Client: The target is the Nudix hydrolase domain-containing protein from Arhodomonas aquaeolei.

Target sequence: MSTPGRFLGGVAALIENDAGHVLLMRRAAGRDYAPGVWECVTGRLQQGEGFETALHREVHEETGLTVTATALIGTSHFHRGPPSVHTELIGVIYRCRAADPDALRLSAEHDTARWTGTEAGLALAAGSHPAEVWLRRLLLRHRHGPDGTGFELG

Starting binder: GIKIKLKPYDGGYEIILIMPKSGENISDIELDKSLEKIRSISKKELVTKVTIDYKELNKNLFEDIKIIIKYAKYLLIKEIELTKDHPELNKLAQ

Structure prediction before any mutation:
Amino acid sequence: MSTPGRFLGGVAALIENDAGHVLLMRRAAGRDYAPGVWECVTGRLQQGEGFETALHREVHEETGLTVTATALIGTSHFHRGPPSVHTELIGVIYRCRAADPDALRLSAEHDTARWTGTEAGLALAAGSHPAEVWLRRLLLRHRHGPDGTGFELG
Amino acid sequence: GIKIKLKPYDGGYEIILIMPKSGENISDIELDKSLEKIRSISKKELVTKVTIDYKELNKNLFEDIKIIIKYAKYLLIKEIELTKDHPELNKLAQ
Repeated sequence: MSTPGRFLGGVAALIENDAGHVLLMRRAAGRDYAPGVWECVTGRLQQGEGFETALHREVHEETGLTVTATALIGTSHFHRGPPSVHTELIGVIYRCRAADPDALRLSAEHDTARWTGTEAGLALAAGSHPAEVWLRRLLLRHRHGPDGTGFELG
Repeated sequence: GIKIKLKPYDGGYEIILIMPKSGENISDIELDKSLEKIRSISKKELVTKVTIDYKELNKNLFEDIKIIIKYAKYLLIKEIELTKDHPELNKLAQ
């Protein structure tokens, strides 16, 4: 007999500008997890939030941008640390369009950002860190669309 | 922008990237098109070397060259050469 699980909720946003390039940001050097690694906007749900409320809040907090969600790209399942009921996360990954891409203002969580095409993004995420592997999967799914292998990207 | 030449090398091909002059910028669109072209060539031919030909660096060109080096490594191109010595870029190209 199984007991229903408890999970951290998560959201990720792959934000496009008018050229179809996506916003990637480099994690600040002083951060505990994956300093210097490039990522899209990510964040955890607070209690009482649905995915889209968390999406808009995290995007605004991290980038100052206002976005429209244009598609679901996939889902996530991973542990934020040692595997436990306190670290297990499930989330959704949105494609978004920025209302004003030039309004970008990074929080202290990231030290630089770049609007990139897919190939430059793959280069930025070319290492072996699990977050980089995940981002490459996301960029390729964004470029090529669904391929029949499911929507869970990690 | 970036000019791309293809030349025979060691049983395969060398891609030579001629970077713009000092003070000229590469747009993000132009950089990504150049990377797409490297990948497209490497799908059709054995590419064993990428050479990055630049005269002077500015901050933007330095960052673009780092991206190009990382991309060539991502494509498993074995030899990456810079036409001028630069300690950080040479180390990254190793």

Consultant: Every structure here, and every gain, loss or lack of change, is computed rather than measured.

Client: The first mutant changes binder Tyr74 to Leu in helix 2. The tyrosine rests against target Leu122, Ala126 and Arg136. What happens?

Consultant: The substitution is predicted to be helpful, and this mutant becomes the running best. Leucine keeps the contact with target Leu122 while giving up the others, which suggests that a compact hydrophobic side chain suits this patch better than a large ring.

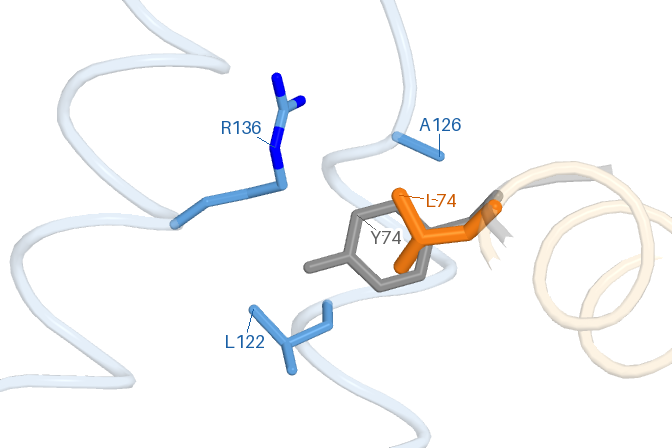
Binder Tyr74 to Leu, with the old side chain gray, the new one orange, and target Leu122, Ala126 and Arg136 blue. Dashes in these pictures mark polar contacts in a single prediction; the text goes by what most predictions agree on, which may be fewer bonds.

Client: What about Tyr71 to Phe, also in binder helix 2? That tyrosine hydrogen-bonds to target Glu119 and lies against it and Ala123.

Consultant: A large predicted loss, so Tyr71 stays. Phenylalanine touches the same residues but lacks the hydroxyl for the hydrogen bond, which probably helps seat the binder. Binder Asp32 and Glu36 also lose their packing against target Glu119.

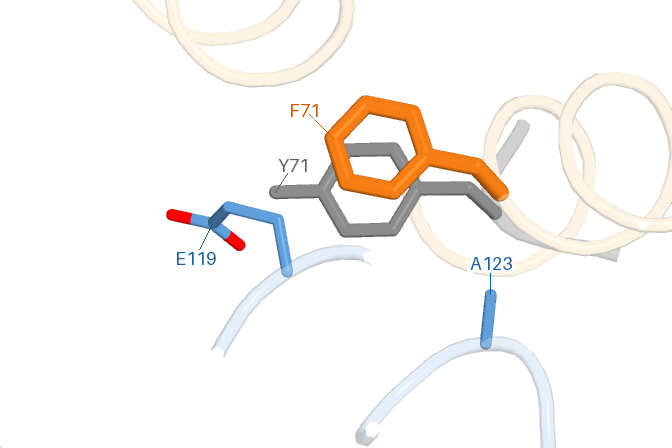
Binder Tyr71 to Phe, beside target Glu119 and Ala123.

Client: In binder helix 1, Arg39 forms a salt bridge with target Glu119 and sits near the like charge of target Arg143. How does Arg39 to His fare?

Consultant: It is predicted to be very harmful. The mutant cannot be placed reliably on the target, so its contacts are unknown. Histidine is shorter and mostly uncharged, and may be unable to match arginine's reach.

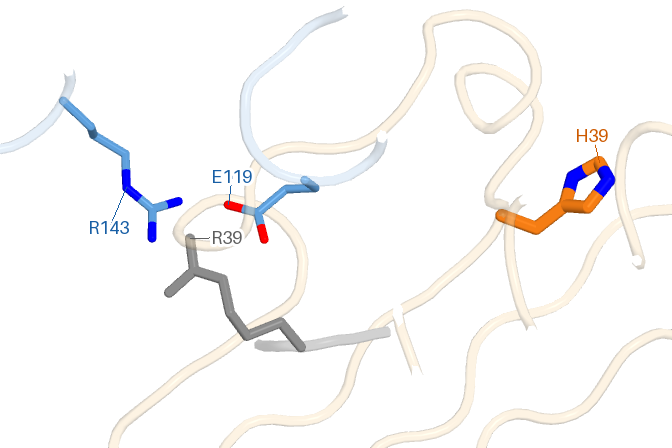
Binder Arg39 to His, overlaid on the earlier design's pose, with target Glu119 and Arg143.

Client: And Glu63 to Leu in binder helix 2, where the glutamate only grazes target Arg114?

Consultant: That brings a large predicted loss. Leucine settles against target Trp38 and Arg114, so the design fares worse despite added packing. The contacts do not explain why.

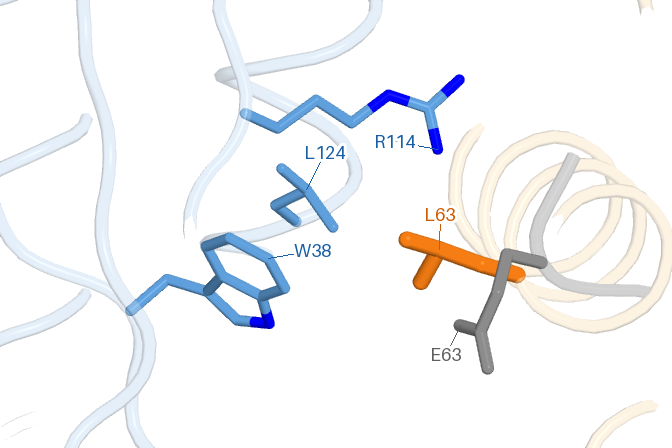
Binder Glu63 to Leu, near target Trp38, Arg114 and Leu124.

Client: Back at the binder arginine that pairs with target Glu119, what does Arg39 to Gly do?

Consultant: The predicted loss is large, and no dependable binding arrangement emerges. Glycine removes the side chain entirely and tends to loosen helices; either could contribute.

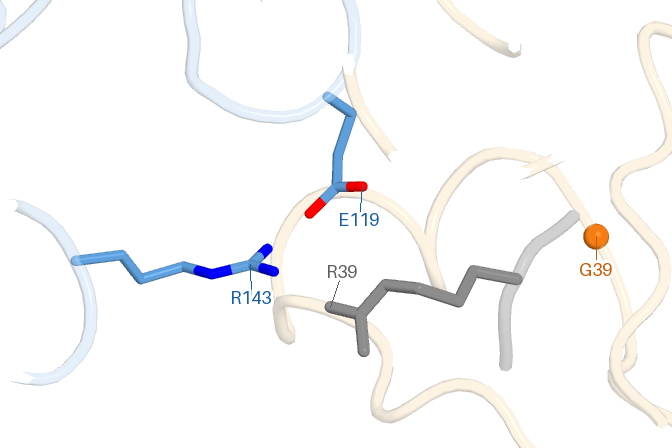
Binder Arg39 to Gly, overlaid on the earlier design's pose, with target Glu119 and Arg143.

Client: Binder Leu35, in helix 1, nestles against target Glu119 and Ala120. What comes of Leu35 to Gln?

Consultant: This substitution is predicted to be very harmful, and it leaves the binder's position uncertain. A polar amide is probably a poor replacement for a hydrophobic group covering the start of the target helix.

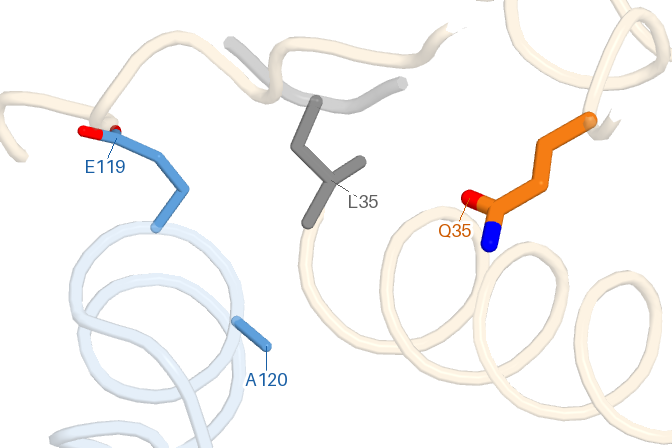
Binder Leu35 to Gln, overlaid on the earlier design's pose, with target Glu119 and Ala120.

Client: How about Asp32 to Glu in binder helix 1? The aspartate touches target Gly117 and Glu119 and hydrogen-bonds to the backbone of Glu119 and Ala120.

Consultant: A predicted gain, so Glu32 joins Leu74 in the running best. Glutamate keeps those contacts and adds a hydrogen bond to the backbone of target Thr118. Backbone NH groups are exposed where a helix begins, and the longer side chain probably caps them better. It does approach the negative charge of target Glu119, while binder Glu36 loses its packing and close charge contact with that residue.

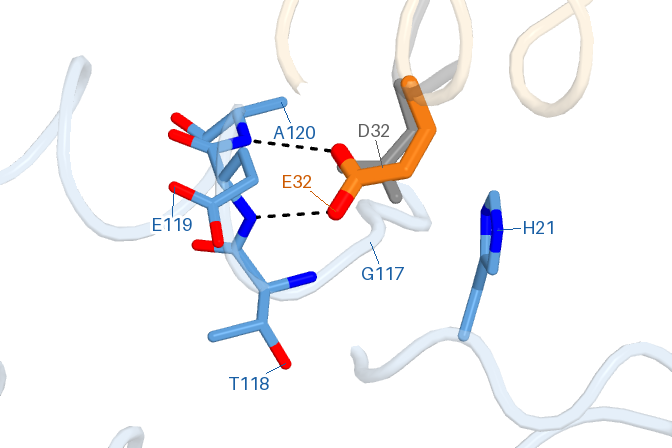
Binder Asp32 to Glu, with target His21, Gly117, Thr118, Glu119 and Ala120.

Client: With that binder glutamate bonded to the backbone of target Thr118, Glu119 and Ala120, what follows from Glu32 to Leu?

Consultant: A large predicted loss follows, with no trustworthy placement of the binder. Leucine's side chain cannot accept hydrogen bonds, so the cap on the target helix is presumably gone.

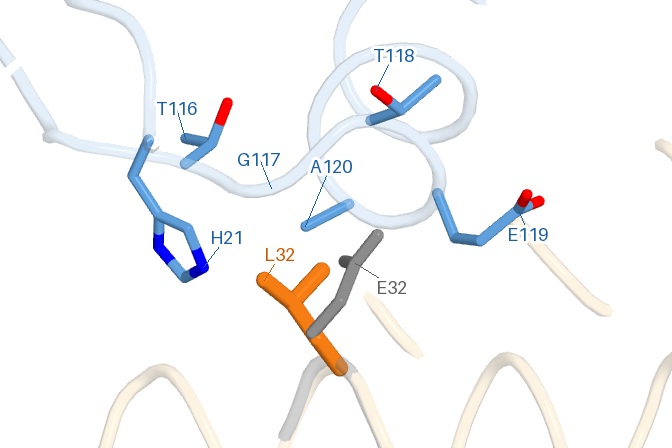
Binder Glu32 to Leu, overlaid on the earlier design's pose, with target His21 and Thr116 through Ala120.

Client: Binder Glu63 makes only glancing contact with target Arg114. What about Glu63 to Lys?

Consultant: It is predicted to be harmful. Lysine likewise just brushes target Arg114, so the contacts reveal little, though a positive charge near that arginine may be unfavorable.

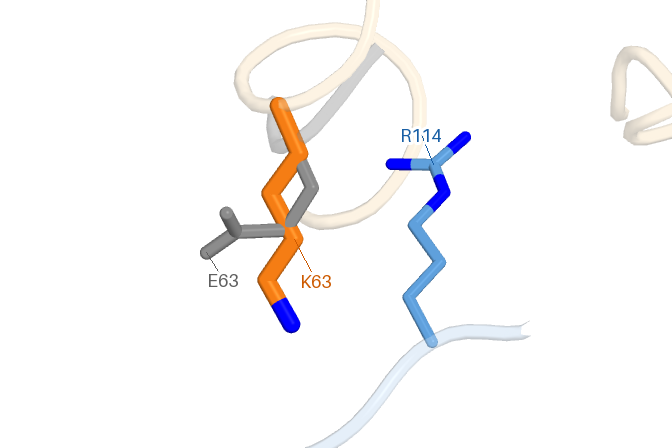
Binder Glu63 to Lys, beside target Arg114.

Client: And binder Glu63 to Met, starting from the same faint contact with target Arg114?

Consultant: This one is predicted to be harmless, with no real gain, so the running best keeps Glu63. Methionine leans on target Trp38, while binder Arg39 loses its packing against target Glu119. As with leucine, reaching the tryptophan brings no overall benefit.

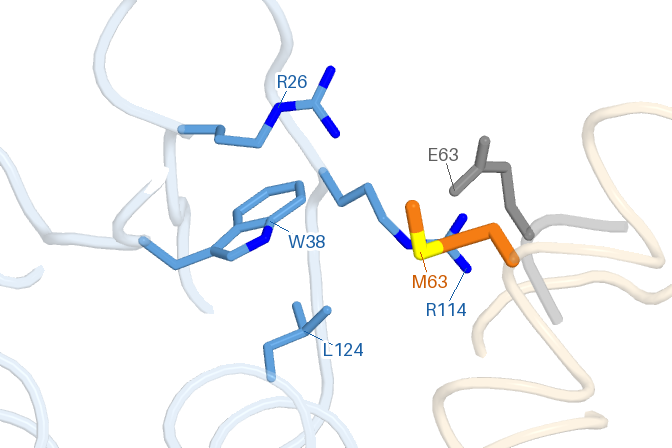
Binder Glu63 to Met, near target Arg26, Trp38, Arg114 and Leu124.

Client: In the running best, Glu36 of helix 1 hardly meets target Glu119. What does Glu36 to Lys do?

Consultant: It is predicted to be helpful, and Lys36 is carried forward with Glu32 and Leu74. Lysine also only skims target Glu119. Binder Arg39 loses its salt bridge and packing with that residue, and binder Ile67 loses contact with target Arg114. The contacts do not account for the gain, but swapping a negative charge for a positive one near target Glu119 may ease repulsion.

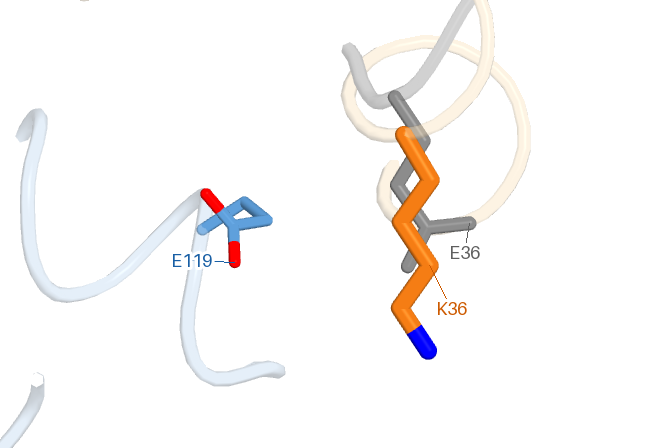
Binder Glu36 to Lys, beside target Glu119.

Client: Binder Arg39 is now simply close to the like charge of target Arg143. How does Arg39 to Lys compare?

Consultant: The result is a large predicted loss. Lysine remains near target Arg143 and even forms a salt bridge with target Glu119, so the contacts leave this unexplained. Positive charge alone seems insufficient; arginine's length or flat guanidinium group may matter.

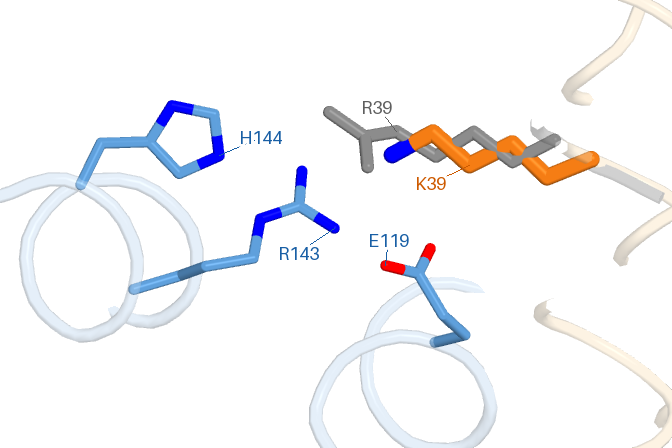
Binder Arg39 to Lys, with target Glu119, Arg143 and His144.

Client: What about Glu56 to Lys, in a binder loop where the glutamate has no lasting contact with the target?

Consultant: It is predicted to be harmless, leaving things essentially unchanged, and is not kept. Lysine finds no consistent partner either, so this position is probably too remote for its charge to matter.

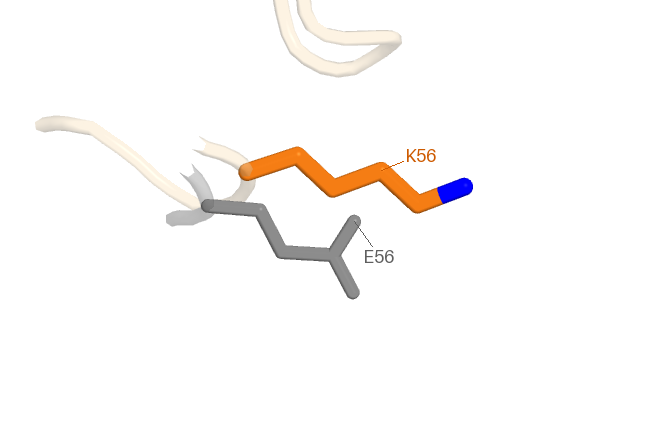
Binder Glu56 to Lys, with no target residue near enough to be drawn.

Client: Binder Glu32 still hydrogen-bonds to the target backbone from Thr118 to Ala120. What happens with Glu32 to Arg?

Consultant: That is predicted to be very harmful, and the binder's placement becomes unclear. Arginine is bulky, positive and a hydrogen-bond donor, a likely mismatch for backbone NH groups that need an acceptor.

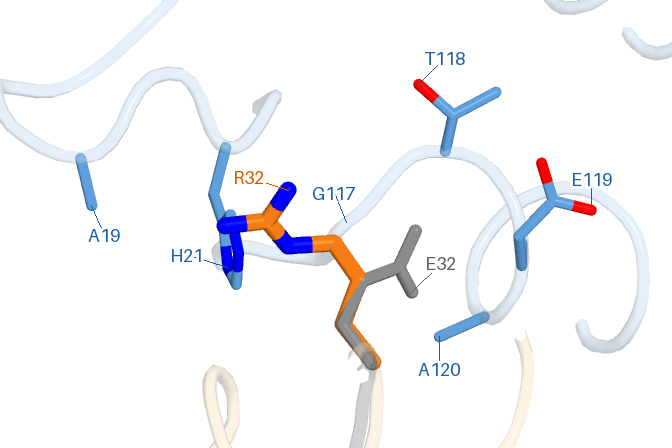
Binder Glu32 to Arg, overlaid on the earlier design's pose, with target Ala19, His21 and Gly117 through Ala120.

Client: And binder Leu35 to Glu, where the leucine lies against target Glu119 and Ala120?

Consultant: The predicted loss is large, with no reliable arrangement to inspect. Glutamate may repel target Glu119, but since neutral glutamine also fares badly, losing the hydrophobic side chain is the likelier common cause.

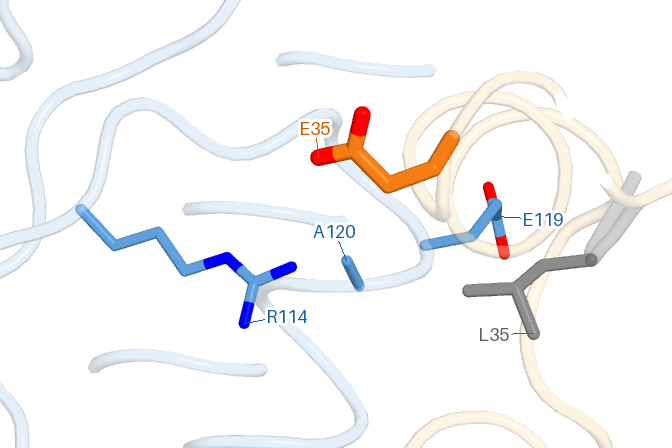
Binder Leu35 to Glu, overlaid on the earlier design's pose, with target Arg114, Glu119 and Ala120.

Client: Binder Arg39 sits near the positive target Arg143. What does the charge reversal Arg39 to Glu do?

Consultant: It is predicted to be very harmful. The new glutamate lies near the like charge of target Glu119, and binder Tyr71 loses its hydrogen bond to that residue. Binder Glu32 trades its backbone bond at target Thr118 for one at Gly117 and gains contact with Ala120, while binder Lys36 now rests against target Glu119. Repulsion may be shifting the interface away from its better hydrogen bonds.

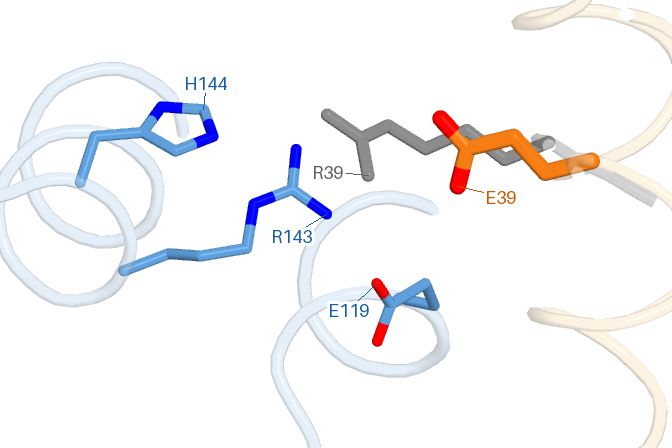
Binder Arg39 to Glu, with target Glu119, Arg143 and His144.

Client: Which design is best overall?

Consultant: The binder combining Tyr74 to Leu, Asp32 to Glu and Glu36 to Lys. It shows a large predicted gain over the start, and its interface is modelled with confidence.

Final binder: GIKIKLKPYDGGYEIILIMPKSGENISDIELEKSLKKIRSISKKELVTKVTIDYKELNKNLFEDIKIIIKYAKLLLIKEIELTKDHPELNKLAQ

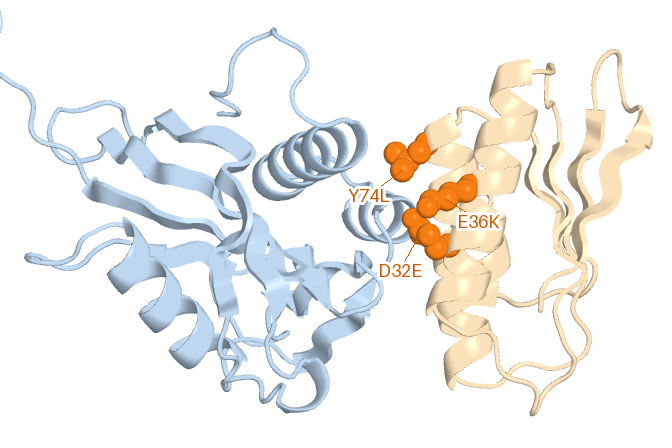
The whole final complex, with the target pale blue, the binder pale orange, and side chains that differ from the start as orange spheres.

Client: So what does this target want from a binder?

Consultant: The predictions favor a grip on the target helix that begins at Thr118. Glutamate at binder position 32 caps its backbone, hydrophobic leucine at 35 covers target Glu119 and Ala120, and tyrosine at binder position 71 offers a hydroxyl to target Glu119. Leucine is preferred to tyrosine at binder position 74, touching target Leu122 and Ala126 in the final model. Binder positions 36 and 39 favor lysine and arginine respectively, though direct contacts explain neither preference.

Around these, binder Asp28 and Asp64 form salt bridges with target Arg114. Binder Ile29 meets target Ala19, binder Ile67 meets target Ala120 and Leu124, and binder Lys70 meets target Ala123, although no mutant tests their importance.

On the binder, the predictions argue against leucine or arginine at 32, polar side chains at 35, removing the hydroxyl at 71, and replacing Arg39, even with lysine. They also disfavor leucine or lysine at 63, where extra packing against the target brings no predicted gain.